Side-chain swaps in a minibinder against a nucleotidyltransferase domain protein

The starting design was a helical minibinder of 63 residues that lay with its second and third helices against the target, a polymerase beta nucleotidyltransferase domain-containing protein from Hyphomicrobiales. Every structure and binding effect described here was computed, not measured.

Target sequence: MASRVHSPALRGGLHIDPAVEMAAVRLAEATDAEAIVLFGSRARGDNDGASDWDLCVILPDNVEWGRFTPVTLWPLVSDLGIPIQVVPIRRSVFEEKKTGINNLSHDIARDGVVIHGRPDRTASP

Starting binder sequence: SEEEKLREKNRKKAERILRKVRKKGGGWKAMLNVVKKLQREAPKLSKELIALFDILLDIIQNQ

The predicted pose of the binder on its target:
Amino acid sequence: MASRVHSPALRGGLHIDPAVEMAAVRLAEATDAEAIVLFGSRARGDNDGASDWDLCVILPDNVEWGRFTPVTLWPLVSDLGIPIQVVPIRRSVFEEKKTGINNLSHDIARDGVVIHGRPDRTASP
Amino acid sequence: SEEEKLREKNRKKAERILRKVRKKGGGWKAMLNVVKKLQREAPKLSKELIALFDILLDIIQNQ
């Protein structure tokens, strides 16, 4: 059984810097991301004031190699005045790795806070 | 090409950095923390530094 990433406690008990919201919008528009997920200490609430804002960009699998990487996405977040780290991941890699242990995708699936993106587009056949 | 040679050089450097973390028993969190520290300490991001970070993150997310 796969753990689901869900949005029940979106920005509920967390204060998310408006610059992070802007970063998420910019990233989603530039990449057609399936989701933008805040993870790490900021998502868990165990951060300090100097902690980075870690954003995962879940990409469709059909994105061309090299098109959306941390290097190509850096300009979208580098001028917002806060320390943002962008981690693009293809949907299939995320889905494969999230069921493992001691890996990045599992941590995102367990503790991540969806900032941008949709619930599952369930159109039952 | 010149871009391929640079990418390969950067990949070898990235693998060396992350191998040191792994040898000390560190996992993906320790590796990501190294990336964050390098980014924070860079006086000015250059194309070469940005490419190195790209490869570091690629390695981390695929392990």

On helix 2, binder Trp28 rested against target Asn102, Asn103, Leu104 and Asp107, and binder Leu32 against target Phe39. Binder Lys36 and Arg40 formed salt bridges with target Asp54 and Asp52, respectively, while binder Gln39 and Leu45 leaned on target Trp74. Helix 3 ran across target Thr69, Pro70 and Val71, and near its end binder Gln61 hydrogen-bonded to the backbone of target Pro88. This design was the first reference, the one on which variants were built and against which they were judged until another surpassed it.

The first swap, D54E, lengthened a binder aspartate on helix 3 that touched target Thr69 and Val71. It was predicted to strengthen binding greatly, and the variant became the reference. Glu54 hydrogen-bonded to target Trp65 and the Gly66 backbone and formed a salt bridge with target Arg90, while binder Ile50 gained contact with target Gly66 and Thr72. The extra methylene probably helped the helix settle against this loop in the starting background.

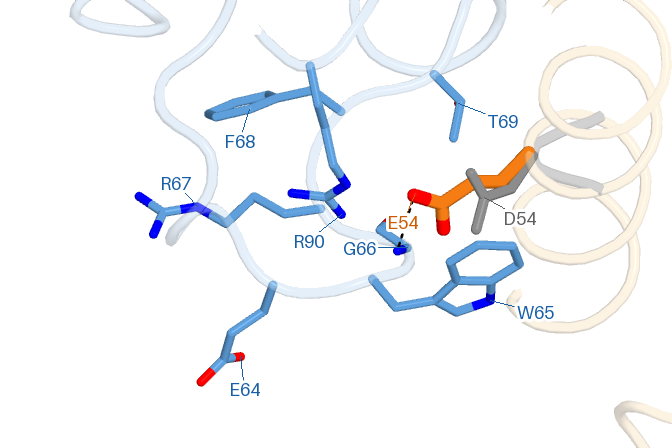
D54E near target Trp65, Gly66, Thr69 and Arg90, with the old binder laid onto the new pose, the old side chain gray, the new one orange and target residues blue. Each close-up shows one of several predicted models, with close polar atoms joined by dashes; some don't hold up in repeat predictions, and the text doesn't count them.

L57N put an amide in place of the binder leucine lying against target Pro70 and Pro88. The predicted effect was strongly negative, and the reference stood. No reliable pose emerged, so the reason is conjecture: in these surroundings, asparagine may have given up hydrophobic contact without enough in return.

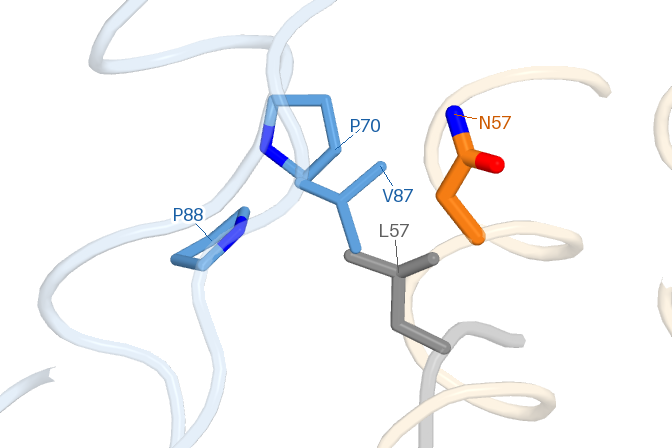
L57N beside target Pro70, Val87 and Pro88.

On helix 2, K36L replaced a lysine that paired with target Asp52 and Asp54 and touched target Gln85. The modelled interaction got weaker, so Lys36 stayed. Leucine made contact with target Pro70 and Gln85, but the salt bridges disappeared, as did the hydrogen bond from binder Gln39 to target Gln85. Nonpolar contact was apparently a poor exchange for a positive charge beside two carboxylates.

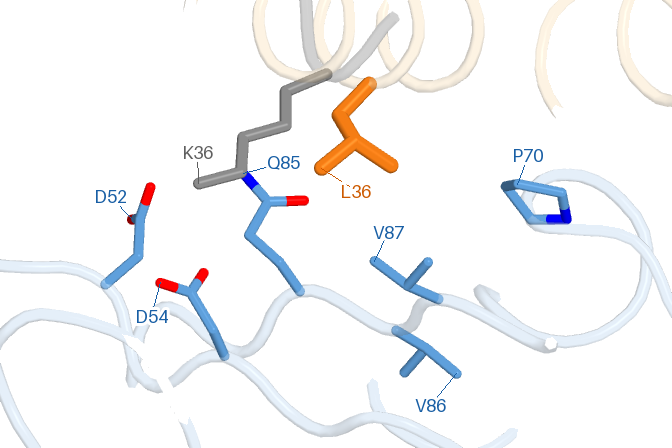
K36L with target Asp52, Asp54, Pro70 and Gln85.

L57N/Q61V changed both the leucine on the two target prolines and the glutamine that bonded to the target Pro88 backbone and touched Ile89. The pair was predicted to be beneficial and was carried forward. Asn57 kept both proline contacts and now made its own hydrogen bond to the Pro88 backbone, while Val61 lay against target Ile89 and Val93. Since L57N alone had fared so badly, the valine made the difference in this pairing. It plausibly left the backbone site free for Asn57 while covering a hydrophobic patch itself.

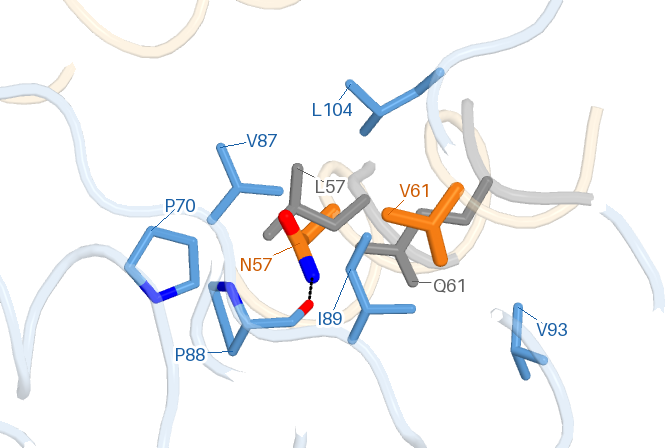
L57N/Q61V among target Pro70, Pro88, Ile89 and Val93.

L32Q/K36N/E54F/N57Y altered both interface helices. Binder Leu32 had touched target Val87, Lys36 had paired with target Asp52, and Glu54 and Asn57 had bonded to the target backbone at Gly66 and Pro88. The combination was predicted to diminish binding sharply and was dropped. The binder could not be placed with confidence. Removing several polar anchors while adding two bulky rings could account for that, though no single swap can be blamed.

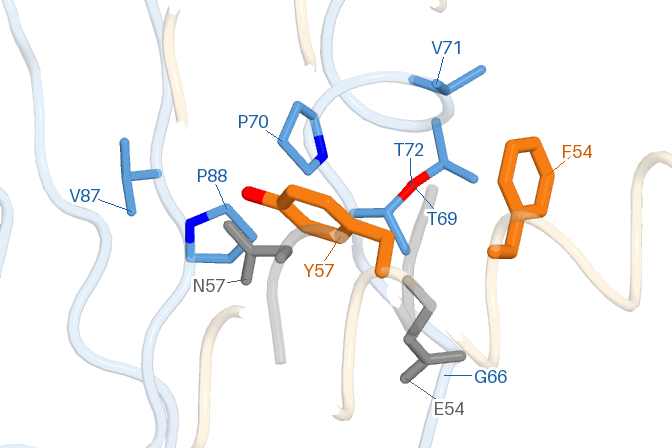
E54F and N57Y near target Gly66, Thr69, Pro70 and Pro88.

In I50Q/F53M, the outgoing binder residues were an isoleucine against target Gly66 and Thr72 and a phenylalanine against target Val71. This variant was predicted to be deleterious and was not kept. Met53 still reached Val71, but Gln50 found no stable partner, and binder Leu45 lost its own contact with Val71. The lost packing at position 50 is a plausible cause, although the two swaps were not separated.

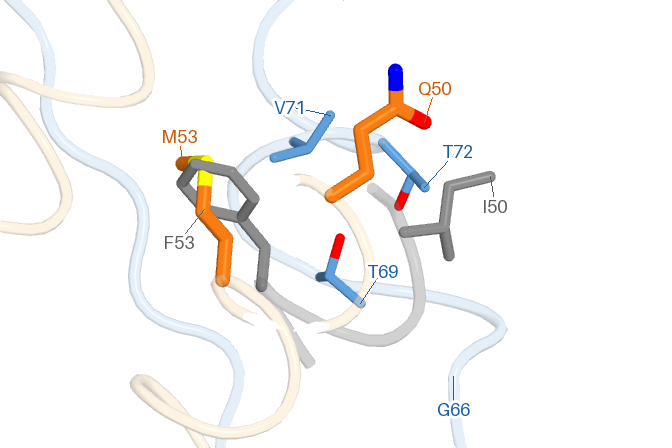
I50Q/F53M facing target Gly66, Thr69, Val71 and Thr72.

At the binder's C terminus, Q63T shortened a residue that only grazed target Lys97 and Asn103. The predicted effect was negative, leaving the reference unchanged. Threonine brushed the same residues just as lightly, so the contacts do not explain the loss.

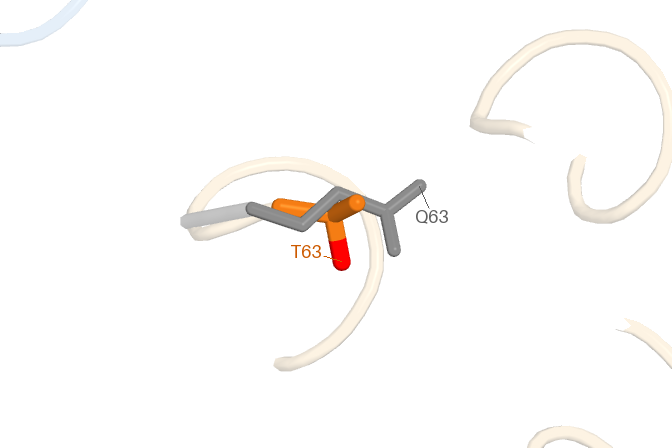
Q63T, with no target residue near enough to be drawn.

W28G/Q39F/L49I/E54Y took out the tryptophan lodged against target Phe39, Asn103, Leu104 and Asp107. It also replaced a glutamine on target Pro70, a leucine at the fringe of target Val71 and the glutamate on the target's Trp65 loop. The modelled interaction became much weaker, and the variant was set aside without yielding a dependable pose. Glycine offers no side chain for packing and tends to destabilize helices, and tyrosine cannot mimic a carboxylate, so several losses may have added up.

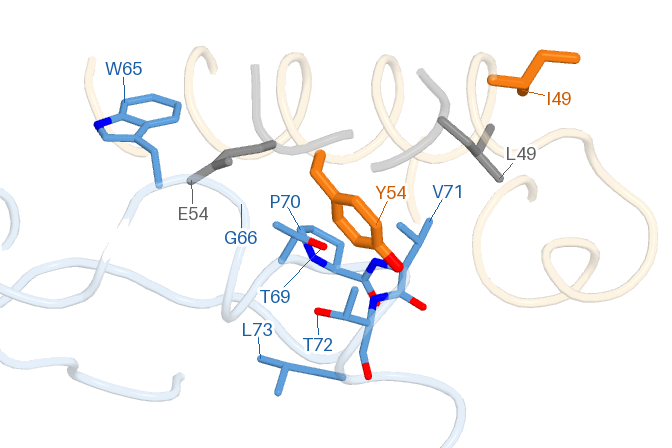
E54Y and L49I near target Trp65, Thr69 and Val71, with the variant laid onto the earlier design's pose.

I50T changed only the binder isoleucine that sat on target Gly66 and Thr72. It was predicted to weaken binding, and Ile50 remained. Thr50 merely skimmed target Thr69, Val71 and Thr72, and a new hydrogen bond from binder Trp28 to target Asp107 did not make up the difference. Threonine keeps the branching of isoleucine but is smaller and more polar, and probably filled this spot less well.

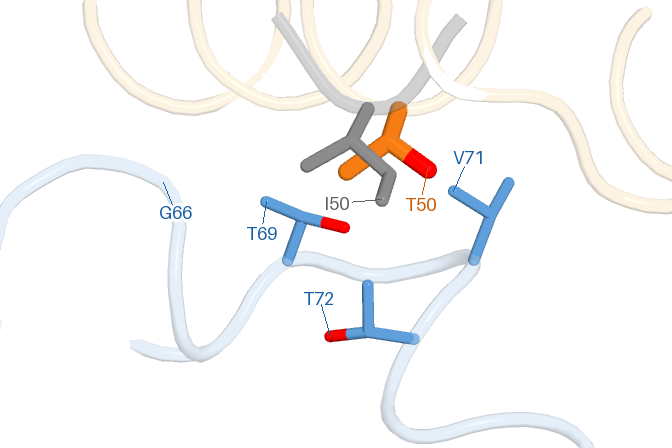
I50T beside target Gly66, Thr69, Val71 and Thr72.

K36S/I60E exchanged the lysine paired with target Asp52 and an isoleucine in marginal contact with target Leu104. The variant was predicted to be severely deleterious and went no further. With no trustworthy pose to inspect, one can only suggest that serine forfeited the salt bridge, as leucine had, and that a charge at position 60 disturbed a nonpolar environment, perhaps within the binder itself.

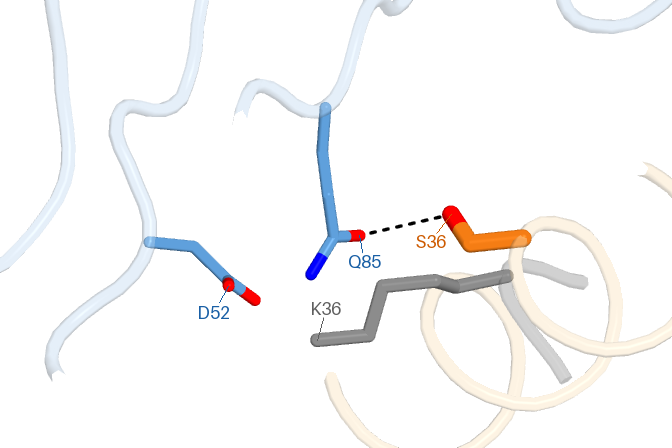
K36S with target Asp52 and Gln85.

N57I returned a hydrophobic side chain to the position where binder Asn57 touched target Pro70 and Pro88 and bonded to the latter's backbone. The swap was predicted to diminish binding, so the asparagine was retained. Ile57 touched only Pro70. With valine at binder position 61, neither side chain could hydrogen-bond to Pro88, which likely explains why a polar residue was now preferred at 57.

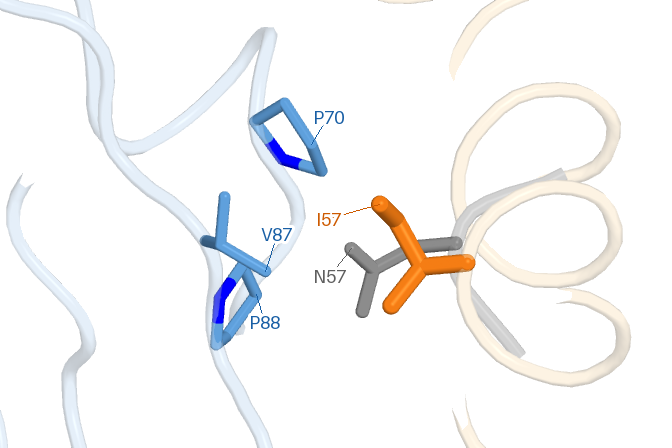
N57I next to target Pro70, Val87 and Pro88.

E54D reversed the first swap, shortening the glutamate that lay on target Trp65 and Thr69 and bonded to the Gly66 backbone. It was predicted to be neutral, and the reference kept Glu54. The binder's aspartate now reached Trp65 and made the same backbone hydrogen bond, neither of which it had done at the start. The early gain thus seems to have depended on context: in this later design, either acid could engage the loop.

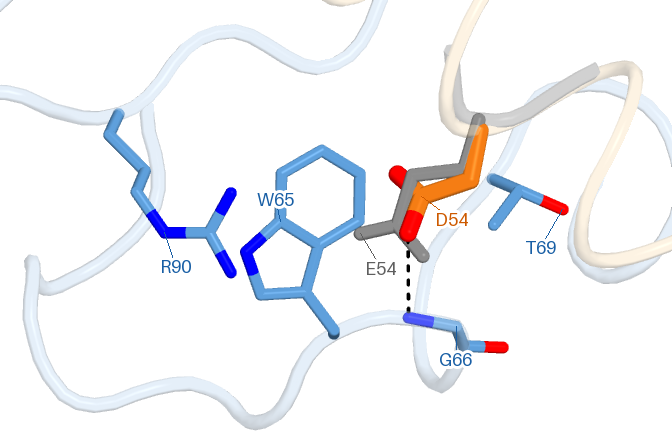
E54D with target Trp65, Gly66, Thr69 and Arg90.

K29E/Q39M/E48P/F53I involved a binder lysine close to target Arg44, a glutamine on target Pro70, a glutamate with no lasting target contact and a phenylalanine on target Val71. Together the swaps were predicted to boost binding, and all four entered the reference. Glu29 turned a like-charge encounter into a salt bridge with Arg44. Met39 spread across target Pro70, Val71 and Trp74, Ile53 touched both Pro70 and Val71, and Pro48 stayed out of the interface. Better charge matching and fuller hydrophobic coverage are both credible reasons, but their shares are unknown.

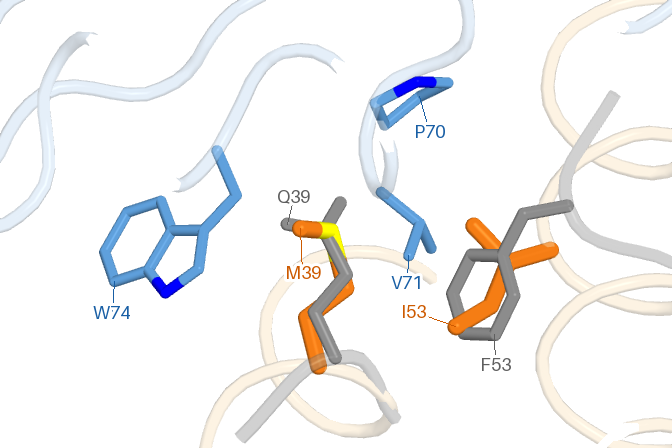
Q39M and F53I against target Pro70, Val71 and Trp74.

W28T replaced the binder's indole, which covered target Phe39, Asn103 and Leu104 and now also hydrogen-bonded to Asp107. The modelled interaction weakened, and Trp28 was kept. Threonine preserved a hydrogen bond to Asp107 and still touched Asn103 and Leu104, but fell short of target Phe39. Farther away, binder Ile53 lost target Pro70, and binder Glu54 lost target Trp65 and Gly66. The large ring may therefore help set the lie of the whole binder.

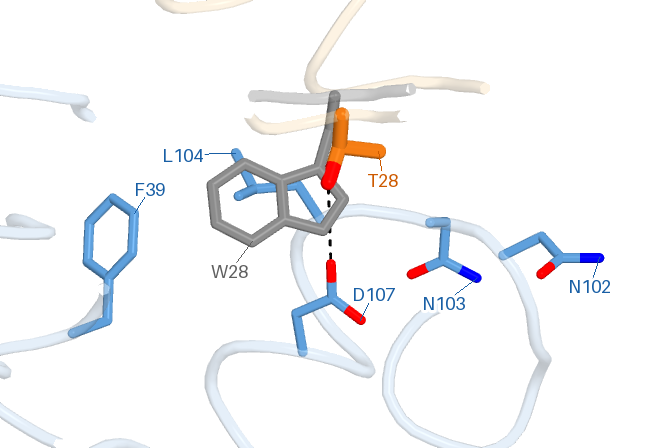
W28T among target Phe39, Asn103, Leu104 and Asp107.

K9R/I50E changed a helix 1 lysine with no regular target partner and the isoleucine that by now touched only target Val71. The predicted effect was negligible, so the reference did not change. Arg9 made no stable contact either, while Glu50 still lay on Val71. Binder Lys36 regained its salt bridge with target Asp54, and binder Asn57 lost its packing against target Pro88. Unlike the earlier glutamine and threonine, glutamate maintained the contact it inherited, perhaps because its methylenes sufficed for the smaller role position 50 now played.

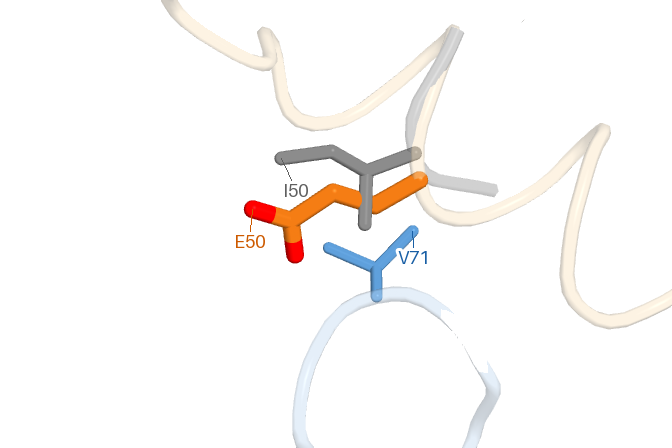
I50E beside target Val71.

W28Y/E54D/V61Q/N62E altered the tryptophan on target Phe39, the glutamate on the target's Trp65 loop, the valine on target Ile89 and an asparagine on target Val93. The set was predicted to weaken binding and was not adopted. Tyr28 bonded to target Asp107 but missed Phe39, the binder's Asp54 held only target Thr69, and Glu62 lost Val93. Gln61 bonded to the target Pro88 backbone again, while binder Asn57 stopped packing against that proline. This echoes the earlier poor showing of Asn57 alongside Gln61, though any of the four swaps could have contributed.

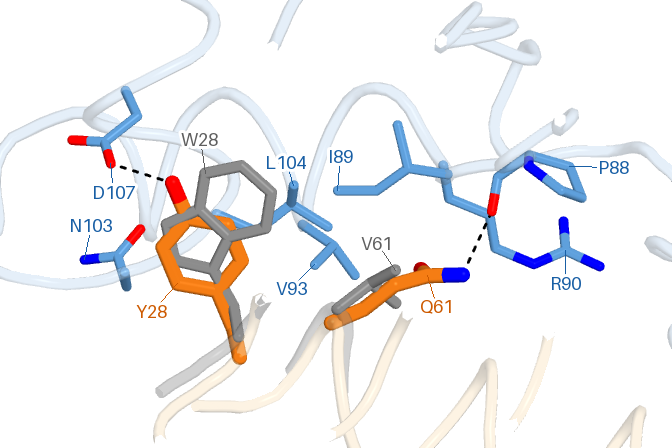
W28Y and V61Q near target Pro88, Ile89, Val93, Leu104 and Asp107.

The best design overall was the K29E/Q39M/E48P/F53I variant, which also carried D54E and L57N/Q61V. Its modelled interaction was far stronger than that of the starting design, and its interface was predicted with confidence.

Final binder sequence: SEEEKLREKNRKKAERILRKVRKKGGGWEAMLNVVKKLMREAPKLSKPLIALIEILNDIIVNQ

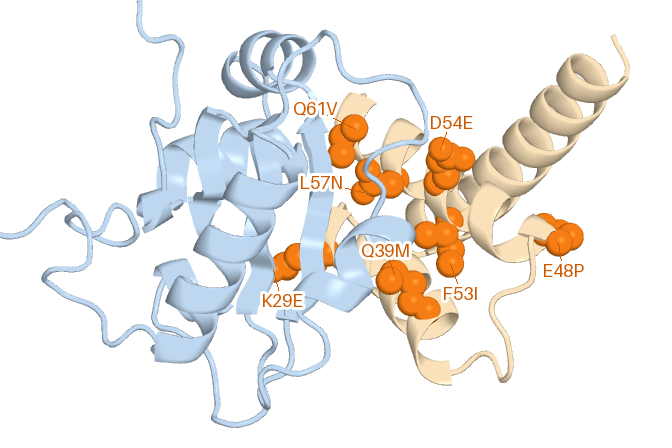
The final complex, with the target pale blue, the binder pale orange and side chains that differ from the start as orange spheres.

On binder helix 2, the predictions favored tryptophan at 28, large enough to reach target Phe39 while bonding to Asp107. They also favored charges that complement the target: lysine at 36 facing Asp52, supported by the unchanged Arg40, and, as part of a group of swaps, glutamate at 29 facing Arg44. In that same group, methionine at 39 and isoleucine at 53 suited the target's hydrophobic patch of Pro70, Val71 and Trp74.

Along helix 3, the predictions favored an acid at 54 that engages the target's Trp65 and Gly66, a side chain at 50 that stays packed, and asparagine at 57 bonding to the target Pro88 backbone, provided valine sits at 61. They argued against shrinking Trp28, removing the charge at 36, pairing Asn57 with Gln61, or replacing several of these anchors at once.